Client: My target is ribonuclease P protein component 1 from Methanococcus aeolicus: MITPYNILRHELIGLDVEITQSTNKSLVGLKGKIVYETRNTINIERFDNSKEVMIPKDIAVFKFKLNEEYIEVIGELLMGRPEDRLKRKIKNIYPY

My starting antibody Fv is: VH: QITLKESGPTLVKPTQTLTLTCTVSGFSVADFSIHWIRQPPGKALEWLGVIFIFDVKLYNAAFMSRLTITKDNSKNQVVLTMNNMDPVDTATYYCARPGKGRLALPYWGQGTLVTVSS VL: DIQMTQSPSSLSASVGDRVTITCKASQDVFDELAWYQQKPGKAPKLLIYDATTRDTGVPDRFSGSGYGTDFTFTISSLQPEDIATYFCQQYDSYPRTFGQGTKLEIK

Here is the predicted structure of the unmutated complex.
């Protein structure tokens, strides 16, 4: 089960996501599915037009949909190589 | 040019509250996280906490009961408040900013020495 | 909290020498490690991030290596202006933590 505390070490590709806040205001409300991830970015295929957008992790707050629940994470906490992030031992992180 | 500068009192009495202000130029505090770090004389640096974009905060558990970090985007300032100061809190206090798209901290203020004594 | 242990705590070397400083993490920090230089009375200056990448403007005599728990910082040919204390920092986990520092003197 993905939770606010273990999303930081969960595979992001394939998850539904919404950008709820961003320093780039044009990104707010963007919804889609994560199709690619790097150390510092995620690529979201938008639901509304199927176009792929590359989003820097450190400029936004991301809301993930997980089994009838939503988890918000400040994107700076998602930074790191995807393969390393899956192995990370992260204890307590405040939800956001 | 990106700059950060810490300001506030340099002498604080035990039990008093410390308030330090980090004033930045060359970027907006709305767009980057700001970290607070201190260095007791002759000792290792200690990470105190961070305020992220949209006011999300993380504090070092060792200081969490007496530490508050806030920001005012319109003034381009981040404020550190630390209650119940003790002589062991004597240190140089820094604010710092990560590089764009990175976690490491290339931008630091010059630091301000805060002495806690009677 | 992840403890960062540096070795040695101090050293003296001559101009032109190769200098090596090590940093050991108490648990895996992957490549989420930085090296800083701090001169007396000054703020830390970032030299190396992500274990091996030099920050912009950092001379190529400075290098870093390692992954996981064991990290090495190297000055290939020591210069007089390299007198400083050097710190590692991990940023894999919160709180971010620093090594105790290595004082470098030139003789």
């Amino acid at each position: 089960m993905i939770t606010p505390y273990n999303i930081l070490r969960h595979e992001l590709i394939g998850l539904d996501v919404e950008i709820t806040q961003s320093t780039n205001k044009s990104l707010v409300g963007l919804k889609g599915k994560i199709v690619y991830e790097t150390r510092n970015t995620i690529n979201i295929e938008r639901f509304d037009n199927s176009k792929e957008v590359m989003i820097p992790k450190d400029i936004a707050v991301f809301k993930f949909k997980l089994n009838e629940e939503y988890i918000e994470v400040i994107g700076e906490l998602l930074m790191g190589r995807p393969e390393d992030r899956l192995k990370r031992k992260i204890k307590n992180i405040y939800p956001y | 040019q990106i700059t950060l500068k810490e300001s506030g009192p340099t002498l604080v009495k035990p039990t008093q509250t410390l308030t330090l202000t980090c004033t930045v130029s060359g970027f907006s505090v709305a767009d980057f996280s700001i970290h607070w770090i201190r260095q007791p004389p002759g000792k290792a640096l200690e990470w105190l906490g961070v305020i992220f974009i949209f006011d999300v905060k993380l504090y070092n558990a060792a200081f969490m009961s007496r530490l508050t970090i806030t920001k005012d985007n319109s003034k381009n300032q981040v404020v550190l408040t630390m209650n119940n100061m003790d002589p062991v809190d004597t240190a140089t206090y820094y604010c710092a900013r990560p590089g764009k798209g990175r976690l490491a901290l290339p931008y630091w203020g010059q630091g301000t020495l805060v002495t806690v004594s009677s | 909290d992840i403890q960062m242990t540096q070795s040695p705590s101090s050293l003296s070397a001559s101009v032109g020498d190769r200098v090596t400083i090590t940093c050991k993490a108490s648990q895996d920090v992957f490549d989420e490690l930085a090296w800083y230089q701090q001169k007396p009375g000054k703020a830390p200056k970032l030299l190396i991030y992500d274990a091996t990448t030099r920050d912009t403007g950092v001379p190529d005599r400075f290098s870093g290596s390692g992954y996981g728990t064991d990290f090495t910082f190297t000055i290939s040919s020591l210069q007089p202006e390299d007198i400083a204390t050097y710190f590692c920092q991990q940023y894999d986990s919160y709180p971010r933590t620093f090594g105790q520092g290595t004082k470098l003197e030139i003789k």

How does it sit?

Consultant: Every structure and binding outcome here is computed, and none is measured. Binder residues carry HC or LC for heavy or light chain, numbered sequentially along each; unprefixed residues are the target's.

CDR-H2 lies against I74, E76 and L77 and reaches Q21 to T23, while HC S33 hydrogen-bonds to E76. The CDR-H3 backbone bonds to N40 and D58. Acidic light-chain residues pair with R39, R81 and R88.

Client: The first design has HC F52W, HC F54Q and LC D50W. HC F52 rests on I74, E76 and L77, HC F54 on Q21 and S22, and LC D50 pairs with R39. By your estimate, does this strengthen, weaken or preserve binding?

Consultant: Weakens it greatly, by this estimate. No reliable pose emerges. Lost packing, a lost charge pair or crowding by tryptophan could each contribute.

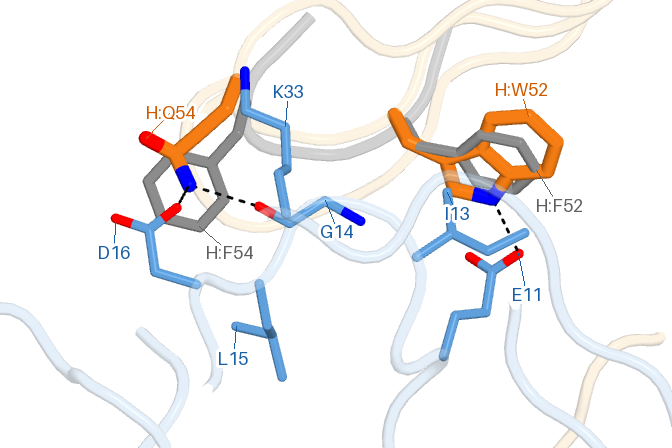
HC F54Q and HC F52W, with the old binder overlaid on the new pose, show old side chains in gray, new in orange and target residues including E11, L15 and K33 in blue. Each close-up shows one of several predicted models, with close polar atoms joined by dashes; the text counts only contacts that most of the models share.

Client: HC V56 touches I74 and Y96, and HC L58 touches Y94. Up, down or flat: how do HC V56L and HC L58I affect predicted binding?

Consultant: Flat, so the start remains the running best. HC L56 keeps both partners. HC I58 only grazes L77 and Y96, but nearby residues pick up Y94 and Y96, which may compensate.

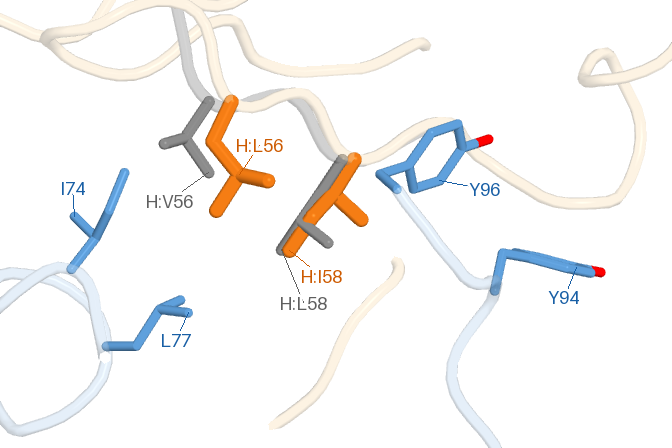
HC V56L and HC L58I appear with target I74, L77, Y94 and Y96.

Client: HC F52N and HC F54D replace the rings on the I74 patch and on Q21 and S22. How does this design stack up against the running best?

Consultant: Far behind on predicted binding, with no dependable placement. Short polar side chains probably cannot replace the rings' packing, though neither change is isolated.

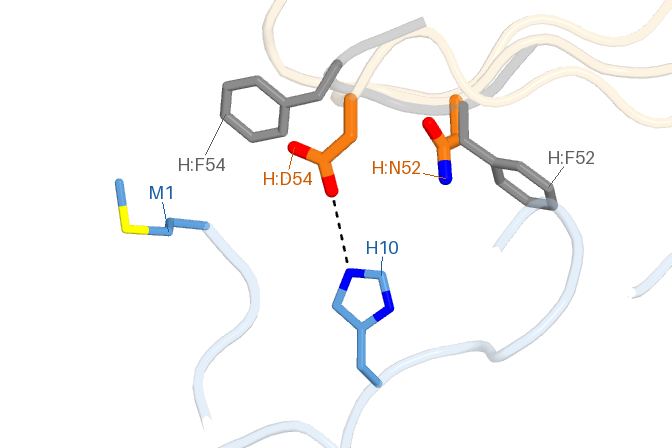
HC F54D and HC F52N are overlaid on the new pose with target M1 and H10.

Client: Next are HC F54Q, HC L58M and LC F30R. The originals touch Q21 and S22; Y94; and D84, K87 and R88, respectively. Say whether this raises predicted binding.

Consultant: It doesn't; it lowers it sharply, and the pose is uncertain. Two aromatic contacts are given up, and arginine beside K87 and R88 may be repelled.

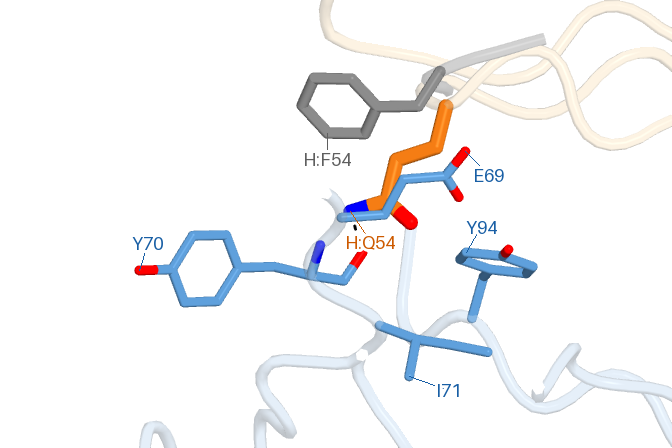
HC F54Q is overlaid on the new pose with target E69, Y70, I71 and Y94.

Client: For my report, what is the expected effect of HC F52L with LC T52S? The phenylalanine touches I74, E76 and L77; the CDR-L2 threonine has no consistent partner.

Consultant: Expected to diminish binding. HC L52 retains only I74, and the bond from HC S33 to E76 disappears. LC S52 still has no partner, so I suspect the shorter, branched leucine fits poorly against E76.

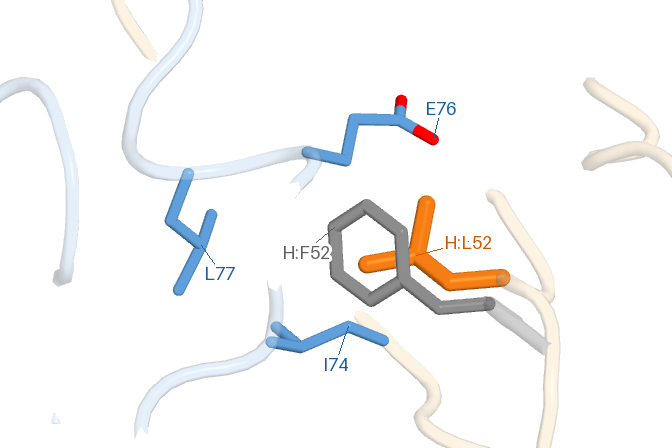
HC F52L appears with target I74, E76 and L77.

Client: Now take HC F54H, HC L58W and LC D31E. The heavy-chain sites meet Q21, S22 and Y94; LC D31 pairs with R39 and R81 near the like-charged D84. What is your estimate for binding?

Consultant: Much weaker, by this estimate. Without a trustworthy pose, contacts cannot explain it. Histidine is more polar, tryptophan bulkier and glutamate longer, and any could disturb the fit.

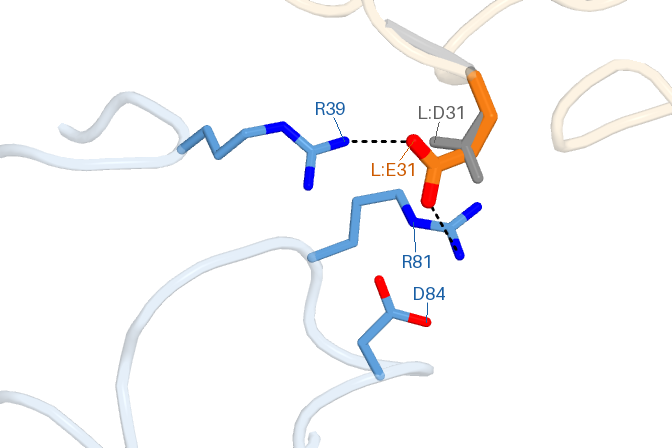
LC D31E is overlaid on the new pose with target R39, R81 and D84.

Client: HC D55 has no stable contact, while LC D92 lies against R88 in a salt bridge. Up, down or flat for HC D55N with LC D92E?

Consultant: Flat, as predicted, so the start stays. LC E92 preserves the bridge, suggesting either acid serves. CDR-H2 gains contacts with P95 and Y96, while LC F30 and LC E32 lose theirs with R88.

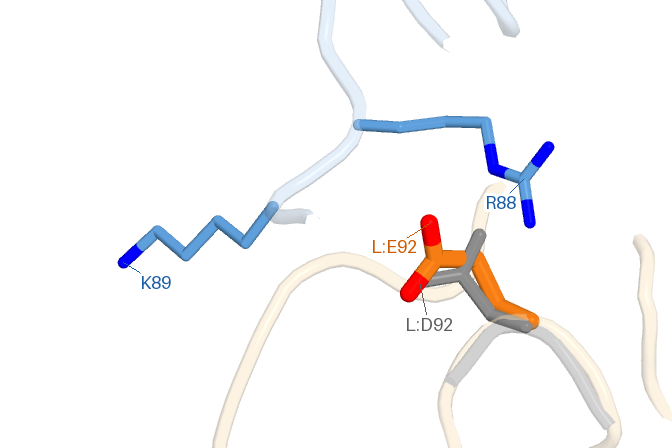
LC D92E appears with target R88 and K89.

Client: HC F52M alone replaces the ring against I74, E76 and L77. How does it compare with the running best?

Consultant: Ahead on predicted binding, and it becomes the running best. Methionine releases L77 but, unlike leucine, holds both I74 and E76. Elsewhere, HC L58 gains Y96, LC S93 gains N92 and LC D50 nestles against R39. A flexible, unbranched side chain may let the whole interface settle better.

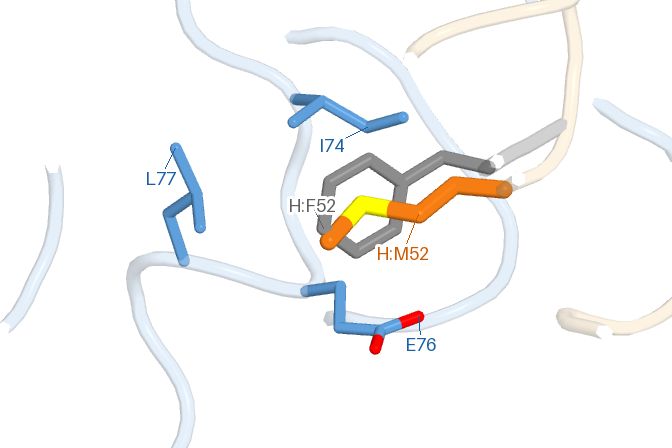
HC F52M appears with target I74, E76 and L77.

Client: On that design, say whether HC I53Y, HC G101N and LC D31Y raise predicted binding. HC I53 touches T23, I59 and I74, the HC G101 backbone bonds to N40 and D58, and LC D31 pairs with R39 and R81.

Consultant: They don't; it falls steeply, leaving no convincing pose. All three add bulk. Losing glycine may also strain the loop, and tyrosine cannot form salt bridges.

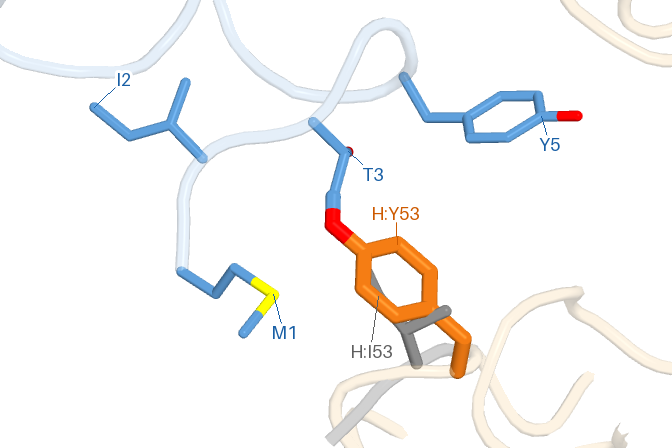
HC I53Y is overlaid on the new pose with target M1, I2, T3 and Y5.

Client: Briefly, what is the expected effect of HC K100R with LC S93D? The CDR-H3 lysine just brushes D58, and the CDR-L3 serine touches N92.

Consultant: Expected to enhance binding slightly, and both carry forward. HC R100 still only brushes D58, while LC D93 meets K91 in a salt bridge. That pairing may outweigh lost contacts with N92, I93 and Y96, but the two changes' effects cannot be separated.

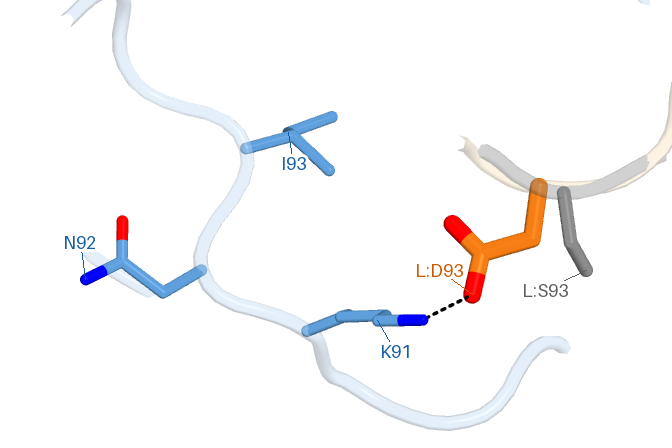
LC S93D appears with target K91, N92 and I93.

Client: HC V56 now touches I74, and HC L58 skims L77 and I93 to P95. Do HC V56I and HC L58F strengthen, weaken or preserve binding?

Consultant: They preserve it, by this estimate, and neither is kept. HC I56 holds I74, HC F58 settles on L77, I93 and P95, and HC R100 engages D58 and I59. HC I53 loses I74, but the contacts don't fully explain why the extra packing brings nothing.

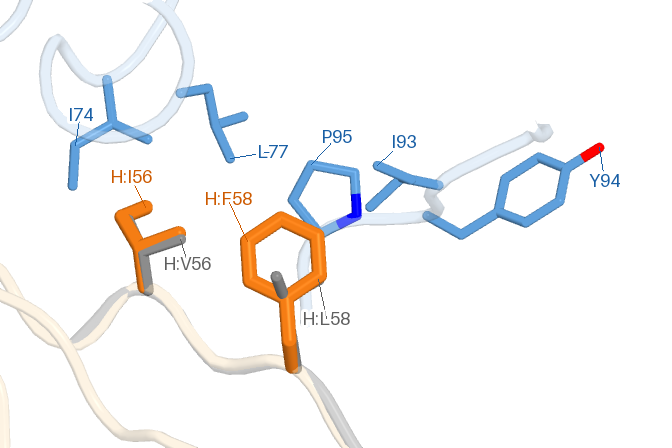
HC L58F and HC V56I appear with target I74, L77, I93 and P95.

Client: Consider HC R102Q, LC E32M and LC D92E. HC R102 grazes D58 and M79, LC E32 pairs with R39 and R88, and LC D92 with R88. Is predicted binding up, down or flat?

Consultant: Slightly up, so all three join the running best. HC Q102 grazes the same residues, and LC M32 hardly reaches M79. LC E92 keeps its bridge and adds a backbone hydrogen bond to R88. The LC E32 bridges vanish, as does that between LC D31 and R81, so the contacts leave this gain largely unexplained.

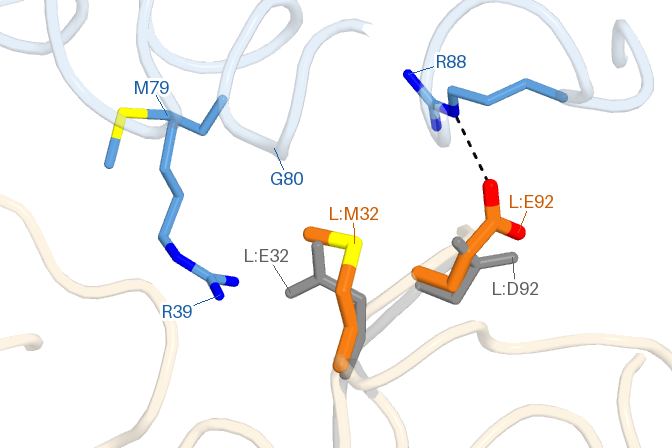
LC D92E and LC E32M appear with target R39, M79, G80 and R88.

Client: HC R100 now touches I59 and holds D58 by a salt bridge and a hydrogen bond, while LC E92 holds R88. Where do HC R100K and LC E92D stand against the running best?

Consultant: Roughly level in the prediction, so it stays. LC D92 keeps both bonds to R88. HC K100 scarcely meets D58, suggesting arginine's extra contacts add little over lysine's positive charge.

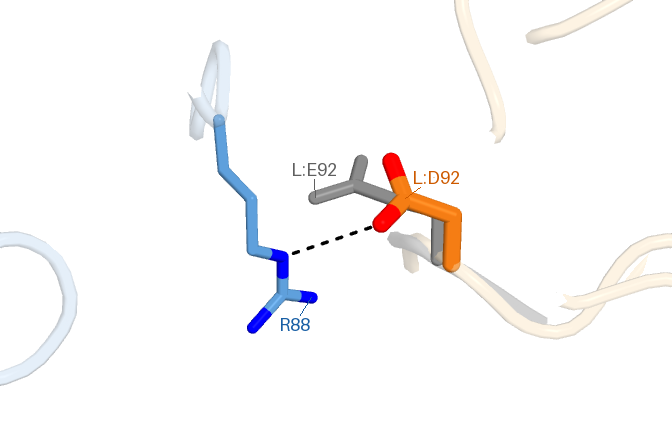
LC E92D appears with target R88.

Client: Say whether HC M52F, HC R100S and LC D93S raise predicted binding. The present residues hold I74 and E76; D58 and I59; and K91 and Y94, respectively.

Consultant: They don't; they lower it greatly. HC F52 touches E76 and L77 but misses I74, HC S100 only skims D58, and LC S93 turns to N92. HC I53 loses all three partners. Shifted CDR-H2 packing and two lost charges may share the blame.

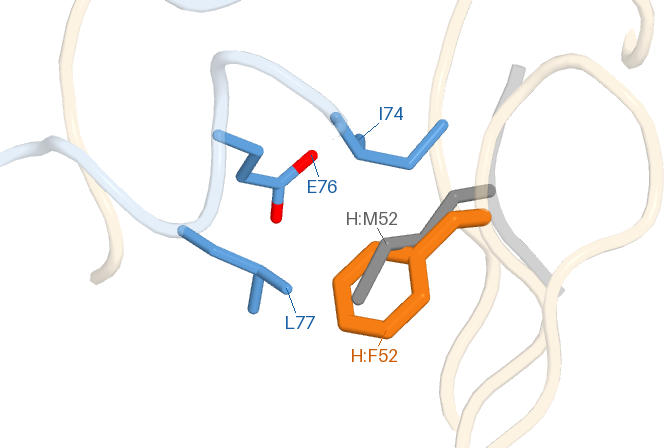
HC M52F appears with target I74, E76 and L77.

Client: Which design is best overall?

Consultant: The one with HC F52M, HC K100R, HC R102Q, LC E32M, LC D92E and LC S93D. It is predicted to bind far better than the start, with a confidently modelled interface: VH: QITLKESGPTLVKPTQTLTLTCTVSGFSVADFSIHWIRQPPGKALEWLGVIMIFDVKLYNAAFMSRLTITKDNSKNQVVLTMNNMDPVDTATYYCARPGRGQLALPYWGQGTLVTVSS VL: DIQMTQSPSSLSASVGDRVTITCKASQDVFDMLAWYQQKPGKAPKLLIYDATTRDTGVPDRFSGSGYGTDFTFTISSLQPEDIATYFCQQYEDYPRTFGQGTKLEIK

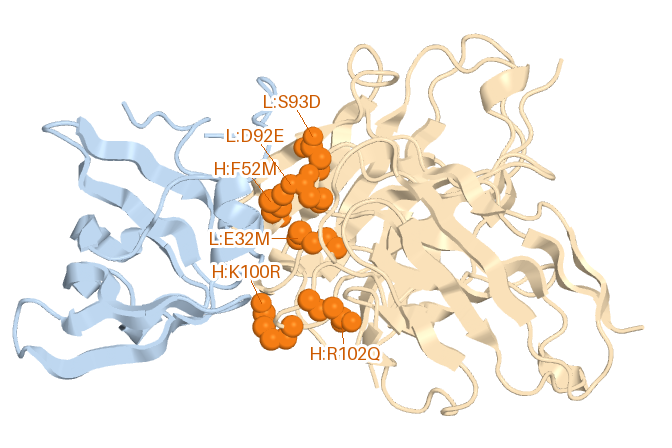
The final complex shows the target in pale blue and the binder in pale orange, with side chains that differ from the start as orange spheres.

Client: What does this target want from a binder?

Consultant: The predictions favor hydrophobic CDR-H2 packing flanked by complementary charges. The clearest preference is methionine at HC 52, against I74 and E76. Beside it, they favor keeping HC S33 bonded to E76, HC I53 on T23, I59 and I74, and HC F54 on Q21 and S22. HC 56 and HC 58 tolerate some hydrophobic swaps.

Near D58, they favor arginine or lysine at HC 100 and glycine at HC 101. For the target's basic residues, they favor LC D31 and LC D50 at R39, either acid at LC 92 for R88, LC D93 near K91, and LC F30 against K87 and R88. The acid at LC 32 appears dispensable.

They discourage leucine, tryptophan or asparagine at HC 52, polar replacements at HC 54, and large rings replacing the acids facing R39, though each warning rests on designs with several changes.